User: The target is the YdhG-like domain-containing protein from Shimia.

Target sequence: MPPKYPSDIETTIAGWPEAAKTCFHALRKVIFQTAASNSAVGTLEEVLKWGEPSFLTSQTRSGTTLRISWKPKTPDEIGVFVICRTDMLKQVRALYPEAFRYEGTRAAYLPLSHPIPEEAVAYLAMRAQTYHLETR

Starting nanobody sequence: EVQLLESGGGLVQPGGSLRLSCAASGRTNFISRMAWFRQAPGKERELVSEISFFGSTKYADSVKGRFTISRDNSKNTLYLQMNSLKPEDTAVYYCNAEVKDPGYSYRYWGQGTLVTVSS

Predicted structure:
């Protein structure tokens, strides 16, 4: 069960279209469920980074920041963002080529009009949450 | 390397119940799907049931309504509750897991556990 929104997150998303808030809630649920399935990740910190809802592995430092944002310039989509200049999204795309509209190395977009692709979102979340634990 | 270890098989009378377990260990980064297969003597291995990370399930027609698959993602453990067992359910039951690595996926198999349904 995901925690209540922090107040600054709640205030930020209050300005988003209703469809974007719905998608944000669904994405947030999967992100927390993915973290809960792996004790090495610990409790996620939910904060704003440059005004955007962000999910950090601050407790364990097992991974990198995952951000979610809706932008007026792409009003029909919500974006999930990873750190720049990694091959994380390239590798997600290899397994889920049609799950997201991929942009560069950092952005994975989803249409507001469709249910989120839960498995692909969970995989992306796991990759971000365990980025520093890449052990075989 | 992921290792899969099944348990819970045995001898049971028709109409009885068994619960199978499969524990995954090793590098279990993201187990996207887990499944039970079975193989009776002289027959091909067949899918019994499959479950996704989020709990979406699929069942062979022959077991639907009698078997229930479940998984515990935090323990990387798969279960199969088998009720109303019939002699035709006699088989070696195998655990299977699809594990997602960066950029590709692998399927792993357990060694199997024998279920015998007989008077």
């Amino acid at each position: 069960m995901p925690p209540k929104y922090p107040s600054d997150i709640e205030t930020t998303i209050a300005g988003w279209p209703e469809a974007a808030k719905t998608c944000f809630h669904a994405l947030r649920k999967v992100i927390f469920q993915t973290a809960a399935s792996n004790s090495a990740v610990g409790t996620l910190e939910e904060v704003l980074k440059w005004g955007e809802p962000s999910f950090l592995t601050s407790q364990t430092r097992s991974g990198t920041t995952l951000r979610i944002s809706w932008k007026p310039k792409t009003p029909d989509e919500i974006g999930v963002f990873v750190i720049c200049r990694t091959d994380m999204l390239k590798q997600v795309r290899a397994l889920y080529p049609e799950a997201f509209r991929y942009e560069g190395t950092r952005a994975a977009y989803l249409p507001l009009s469709h249910p989120i692709p839960e498995e692909a979102v969970a995989y992306l979340a796991m990759r971000a949450q365990t980025y520093h634990l890449e052990t075989r | 390397e992921v290792q899969l270890l099944e348990s819970g098989g045995g001898l049971v009378q028709p109409g009885g119940s068994l619960r199978l377990s499969c524990a995954a260990s090793g590098r279990t980064n993201f187990i996207s799907r887990m499944a039970w297969f079975r193989q009776a003597p002289g027959k091909e291995r067949e899918l019994v049931s499959e479950i996704s990370f989020f709990g979406s399930t699929k069942y062979a027609d022959s077991v639907k309504g009698r078997f229930t698959i479940s998984r515990d993602n935090s323990k990387n453990t798969l279960y199969l509750q088998m009720n109303s067992l019939k002699p035709e359910d006699t088989a070696v039951y195998y655990c299977n897991a699809e594990v997602k690595d960066p950029g590709y996926s692998y399927r792993y198999w357990g060694q199997g556990t024998l279920v015998t349904v007989s008077s």

Reply: All structures and effects on binding here are predictions, so they may be mistaken.

User: Numbering each chain sequentially, what do R27->S and F30->N do in the binder's CDR1?

Reply: Predicted binding is sharply reduced. R27 originally rests against target R136, and F30 against target A122, Y123 and M126, while the variant has no reliable pose. Losing the ring from that largely hydrophobic patch could be costly, but the two replacements cannot be separated.

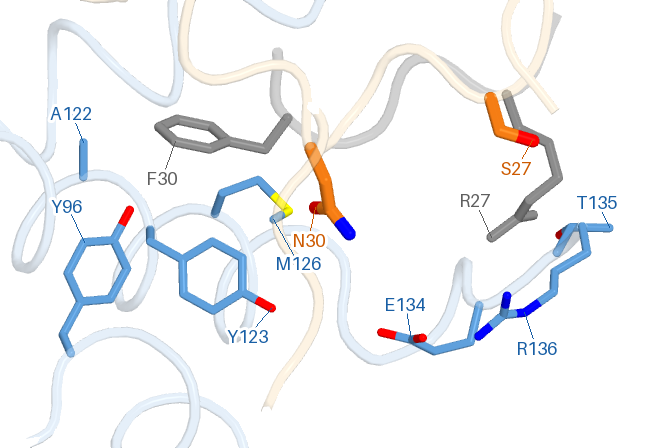
F30->N and R27->S overlaid on the parent's pose near target A122, Y123, M126 and R136, with old side chains gray, new ones orange and target residues blue. Dashes in these pictures mark polar contacts in a single prediction; the text follows the consensus of the predictions, so the two can differ.

User: What about R27->N with F54->Y in CDR2?

Reply: This variant ranks lower, and its placement is uncertain. F54 lies against target V30, Q33, E118 and A122. An extra hydroxyl may fit poorly there, though R27->N could also contribute.

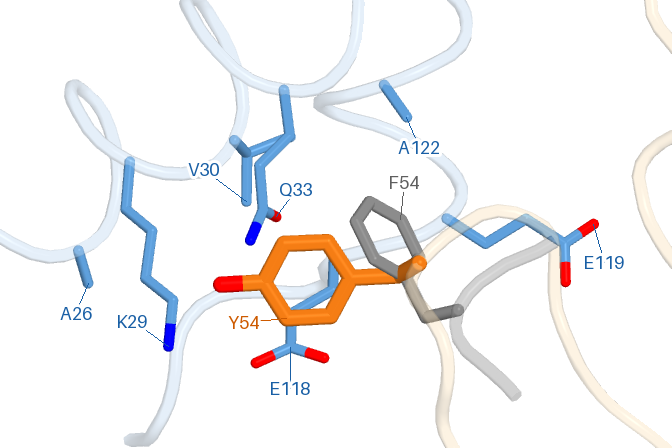
F54->Y beside target V30, Q33, E118 and A122.

User: And K100->H in CDR3?

Reply: It is predicted to be damaging in this sequence. Lysine's long chain lies along target L95 and Y123. No dependable pose emerges with histidine, leaving the cause unclear.

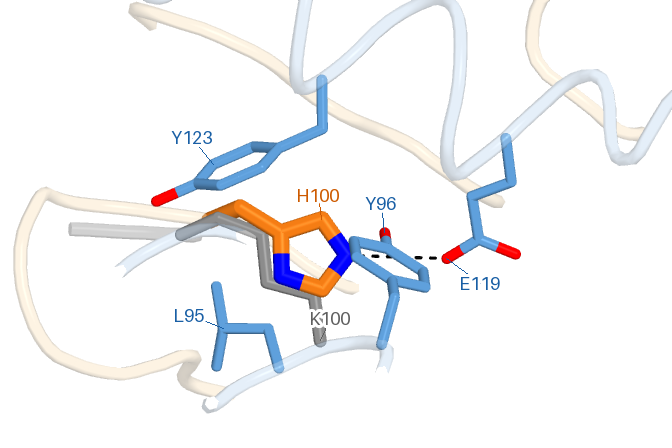
K100->H near target L95, Y96, E119 and Y123.

User: How does F30->Y fare?

Reply: It is expected to reduce affinity. The variant cannot be placed with confidence, but the only addition is a hydroxyl, suggesting that target A122, Y123 and M126 prefer a nonpolar ring.

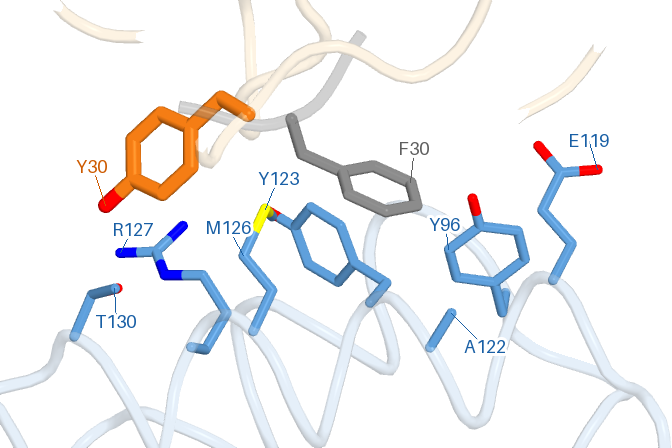
F30->Y beside target A122, Y123 and M126.

User: What happens with R27->Y?

Reply: Predicted binding is essentially unchanged. Tyrosine grazes target L133 and E134 instead of meeting R136, and binder F53 loses contact with target A122. Arginine appears dispensable here, and the parent sequence stays.

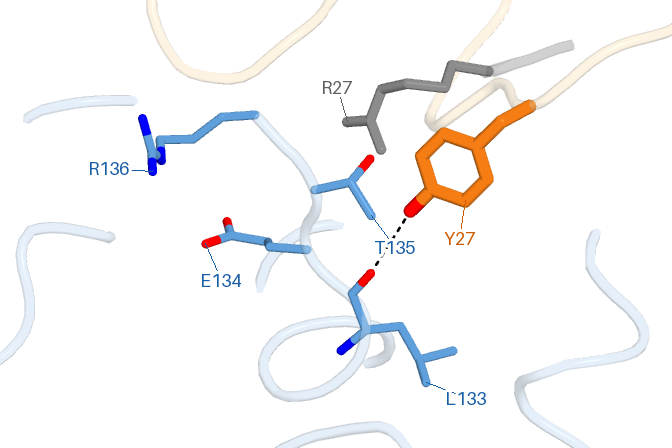
R27->Y near target L133, E134 and R136.

User: And Y104->H in CDR3?

Reply: The replacement is predicted to be tolerated, without a gain, and is not kept. Either ring only brushes target L95, so little seems to be at stake.

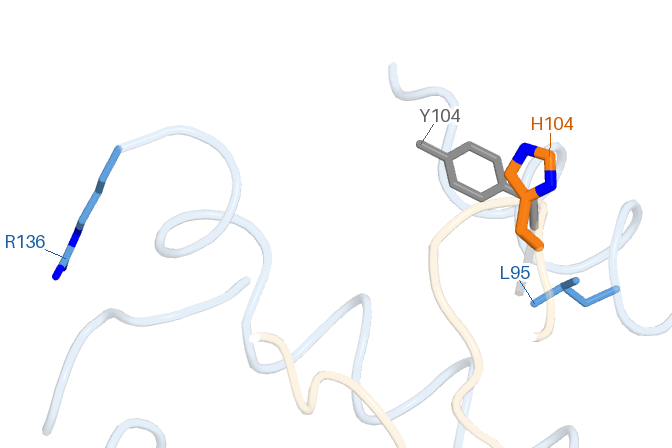
Y104->H with target L95 and R136.

User: What does K100->R do?

Reply: Predicted binding is reduced. With no trustworthy pose, it is unknown what replaces lysine's contacts with target L95 and Y123. Keeping the positive charge is evidently not enough.

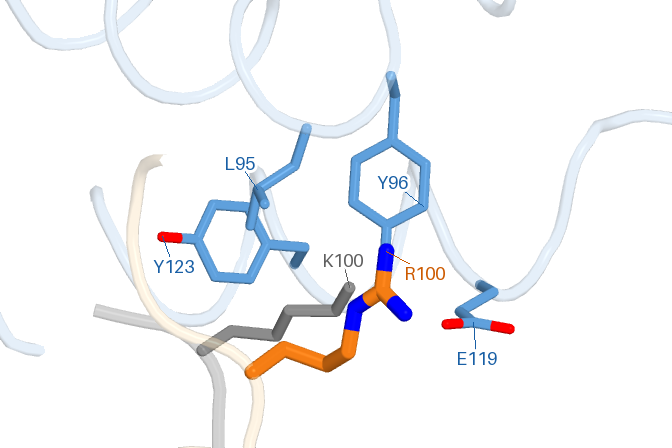
K100->R near target L95, Y96 and Y123.

User: How about F54->L?

Reply: Predicted binding is greatly improved, and this becomes the parent sequence. Leucine meets the same target residues as phenylalanine: V30, Q33, E118 and A122. The contacts alone do not explain the gain, but a smaller, branched hydrophobe may fit between these helical residues more comfortably than a flat ring.

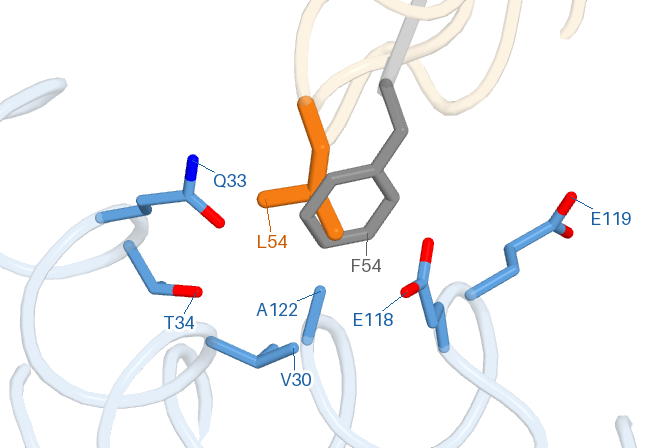
F54->L among target V30, Q33, E118 and A122.

User: What if L54->F is combined with S105->R in CDR3?

Reply: The pair ranks far lower, with no reliable pose. It reverses the favorable replacement beside target V30 and Q33, which probably accounts for at least part of the drop. S105 has no stable target contact in the parent, and arginine's share is unknown.

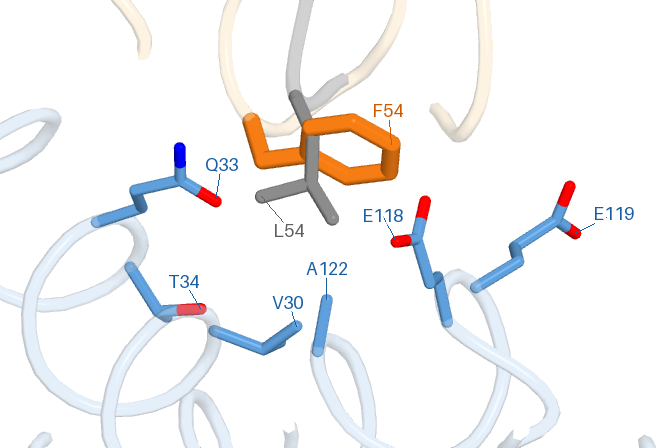
L54->F near target V30, Q33, E118 and A122.

User: What about P102->L in CDR3?

Reply: This is expected to enhance affinity and is carried forward. In the parent, proline only skims target Q91, Y123 and R127. Leucine settles against Q91, and binder G103 gains a backbone hydrogen bond to target Y123, although binder K100 loses a salt bridge to target E119. Removing proline's constraint may let the loop approach more favorably.

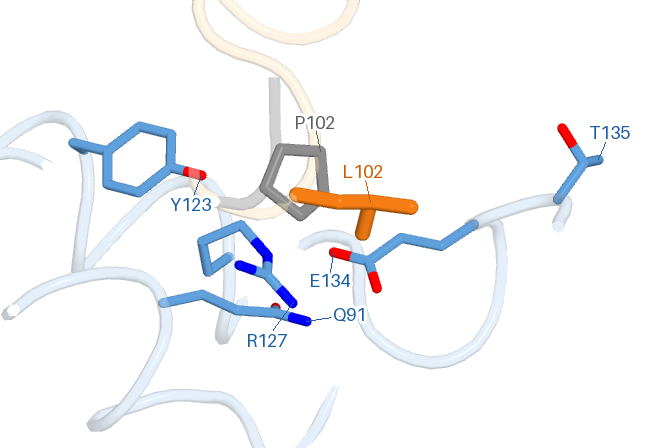
P102->L near target Q91, Y123 and R127.

User: And L54->G?

Reply: It is predicted to be highly damaging. Glycine keeps none of leucine's contacts with target V30, Q33, E118 and A122, and binder L102 also leaves target Q91. The site seems to need filling, so smaller is not always better.

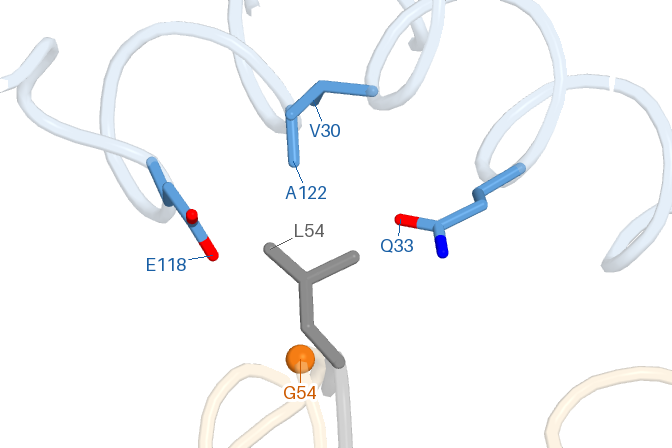
L54->G beside target V30, Q33, E118 and A122.

User: How do R27->L and K100->I fare together?

Reply: The variant ranks much lower. Position 27 has no lasting target contact before or after, and isoleucine still meets target L95 and Y123. However, binder L102 loses target Q91, and the bond from binder G103 to target Y123 disappears. Branching near the backbone at 100 might disturb CDR3, though neither replacement is isolated.

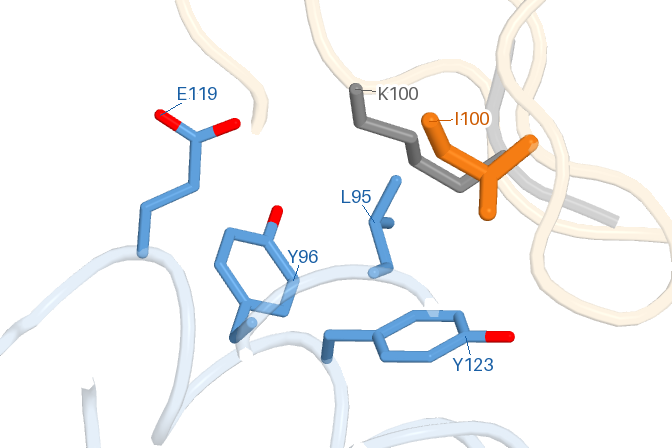
K100->I near target L95, Y96 and Y123.

User: What about S32->P in CDR1 with K100->H?

Reply: Together they are predicted to be advantageous, and both join the parent sequence. Proline sits against target E119, which serine hardly reaches. Histidine keeps lysine's contacts with target L95 and Y123, and adds packing and a hydrogen bond with Y96. K100->H alone ranks lower in the starting sequence, so its value may depend on P32, L54 or L102, or proline may supply the gain.

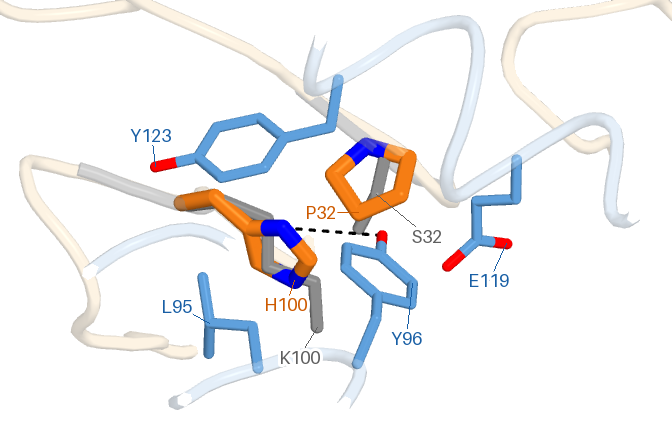
K100->H and S32->P with target L95, Y96, E119 and Y123.

User: What do G103->V and Y104->G do?

Reply: Predicted binding is strongly reduced. The backbone bond from 103 to target Y123 goes, as does the faint contact between 104 and target L95. Binder F30, F53 and H100 lose target A122, S37 and Y123 respectively, while binder L54 picks up A122. The loop may need glycine's flexibility at 103, but removing the tyrosine could matter too.

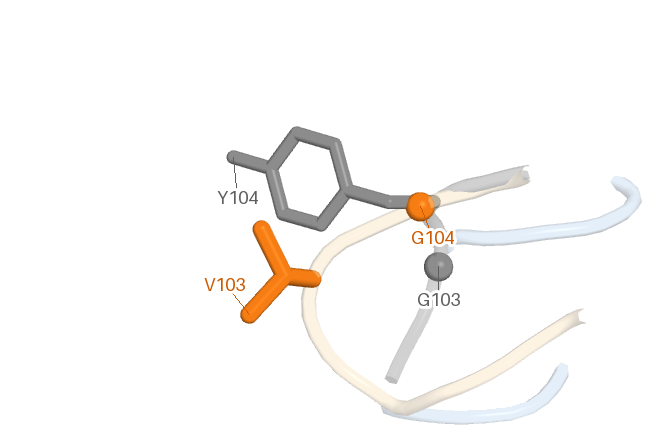
G103->V and Y104->G, with the parent binder overlaid on the variant's pose.

User: And S105->E?

Reply: It is expected to reduce affinity substantially. Serine lightly touches target L95, whereas glutamate finds no consistent partner and the binder shifts. Binder F53, L54 and H100 lose target S37, E118 and Y96 respectively, though L54 gains A122. A larger, charged residue may unsettle the loop even from the edge of the interface.

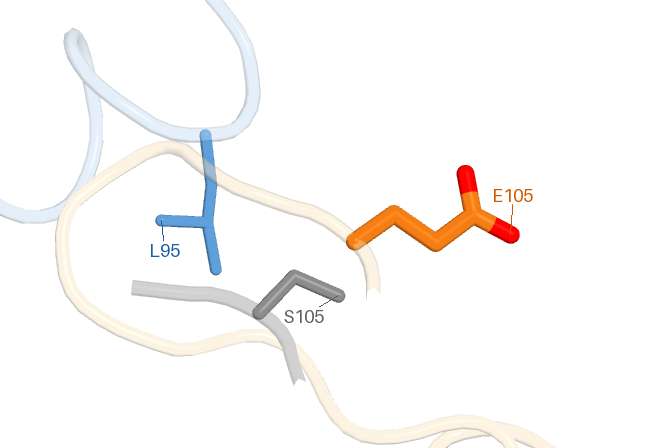
S105->E near target L95.

User: Which design is best overall, and what does this target want?

Reply: The best carries S32->P, F54->L, K100->H and P102->L. It ranks far higher than the start and has a confidently predicted interface.

Its sequence is: EVQLLESGGGLVQPGGSLRLSCAASGRTNFIPRMAWFRQAPGKERELVSEISFLGSTKYADSVKGRFTISRDNSKNTLYLQMNSLKPEDTAVYYCNAEVHDLGYSYRYWGQGTLVTVSS

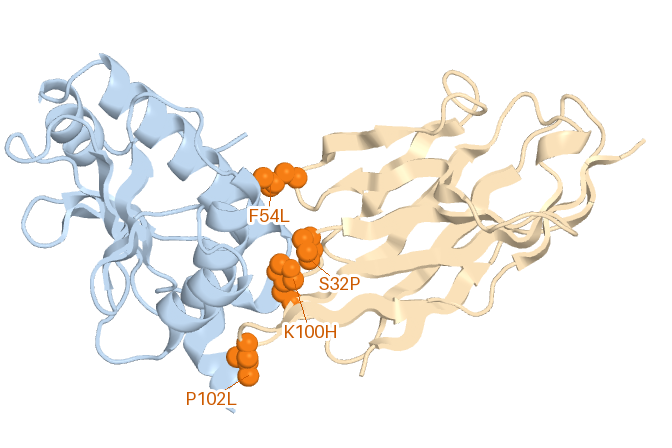
The final complex, with the target pale blue, the binder pale orange and side chains that differ from the start as orange spheres.

The predictions favor hydrophobic side chains of suitable shape against this mostly helical surface. Binder F30 covers target A122, Y123 and M126, and binder F53 covers T34, S37, A122 and M126, with framework N73 also meeting S37. The clearest preference is at binder position 54, where leucine, against target V30, Q33 and E118, outranks both phenylalanine and glycine.

Polar contacts complete the modelled interface. Binder R33 forms a salt bridge with target E119, beside binder P32. Binder H100 lies against target L95, Y96 and Y123 and hydrogen bonds to Y96, though it is favored only in combination. The backbone of binder G103 bonds to target Y123, a contact that arrives with L102, which itself is not among the final design's main contacts.

Binder positions 27 and 104 each tolerate an aromatic replacement, without predicted benefit. The predictions argue against tyrosine at 30, glycine at 54, arginine at 100 and glutamate at 105, and against combinations that cost CDR3 its hydrogen bond to target Y123.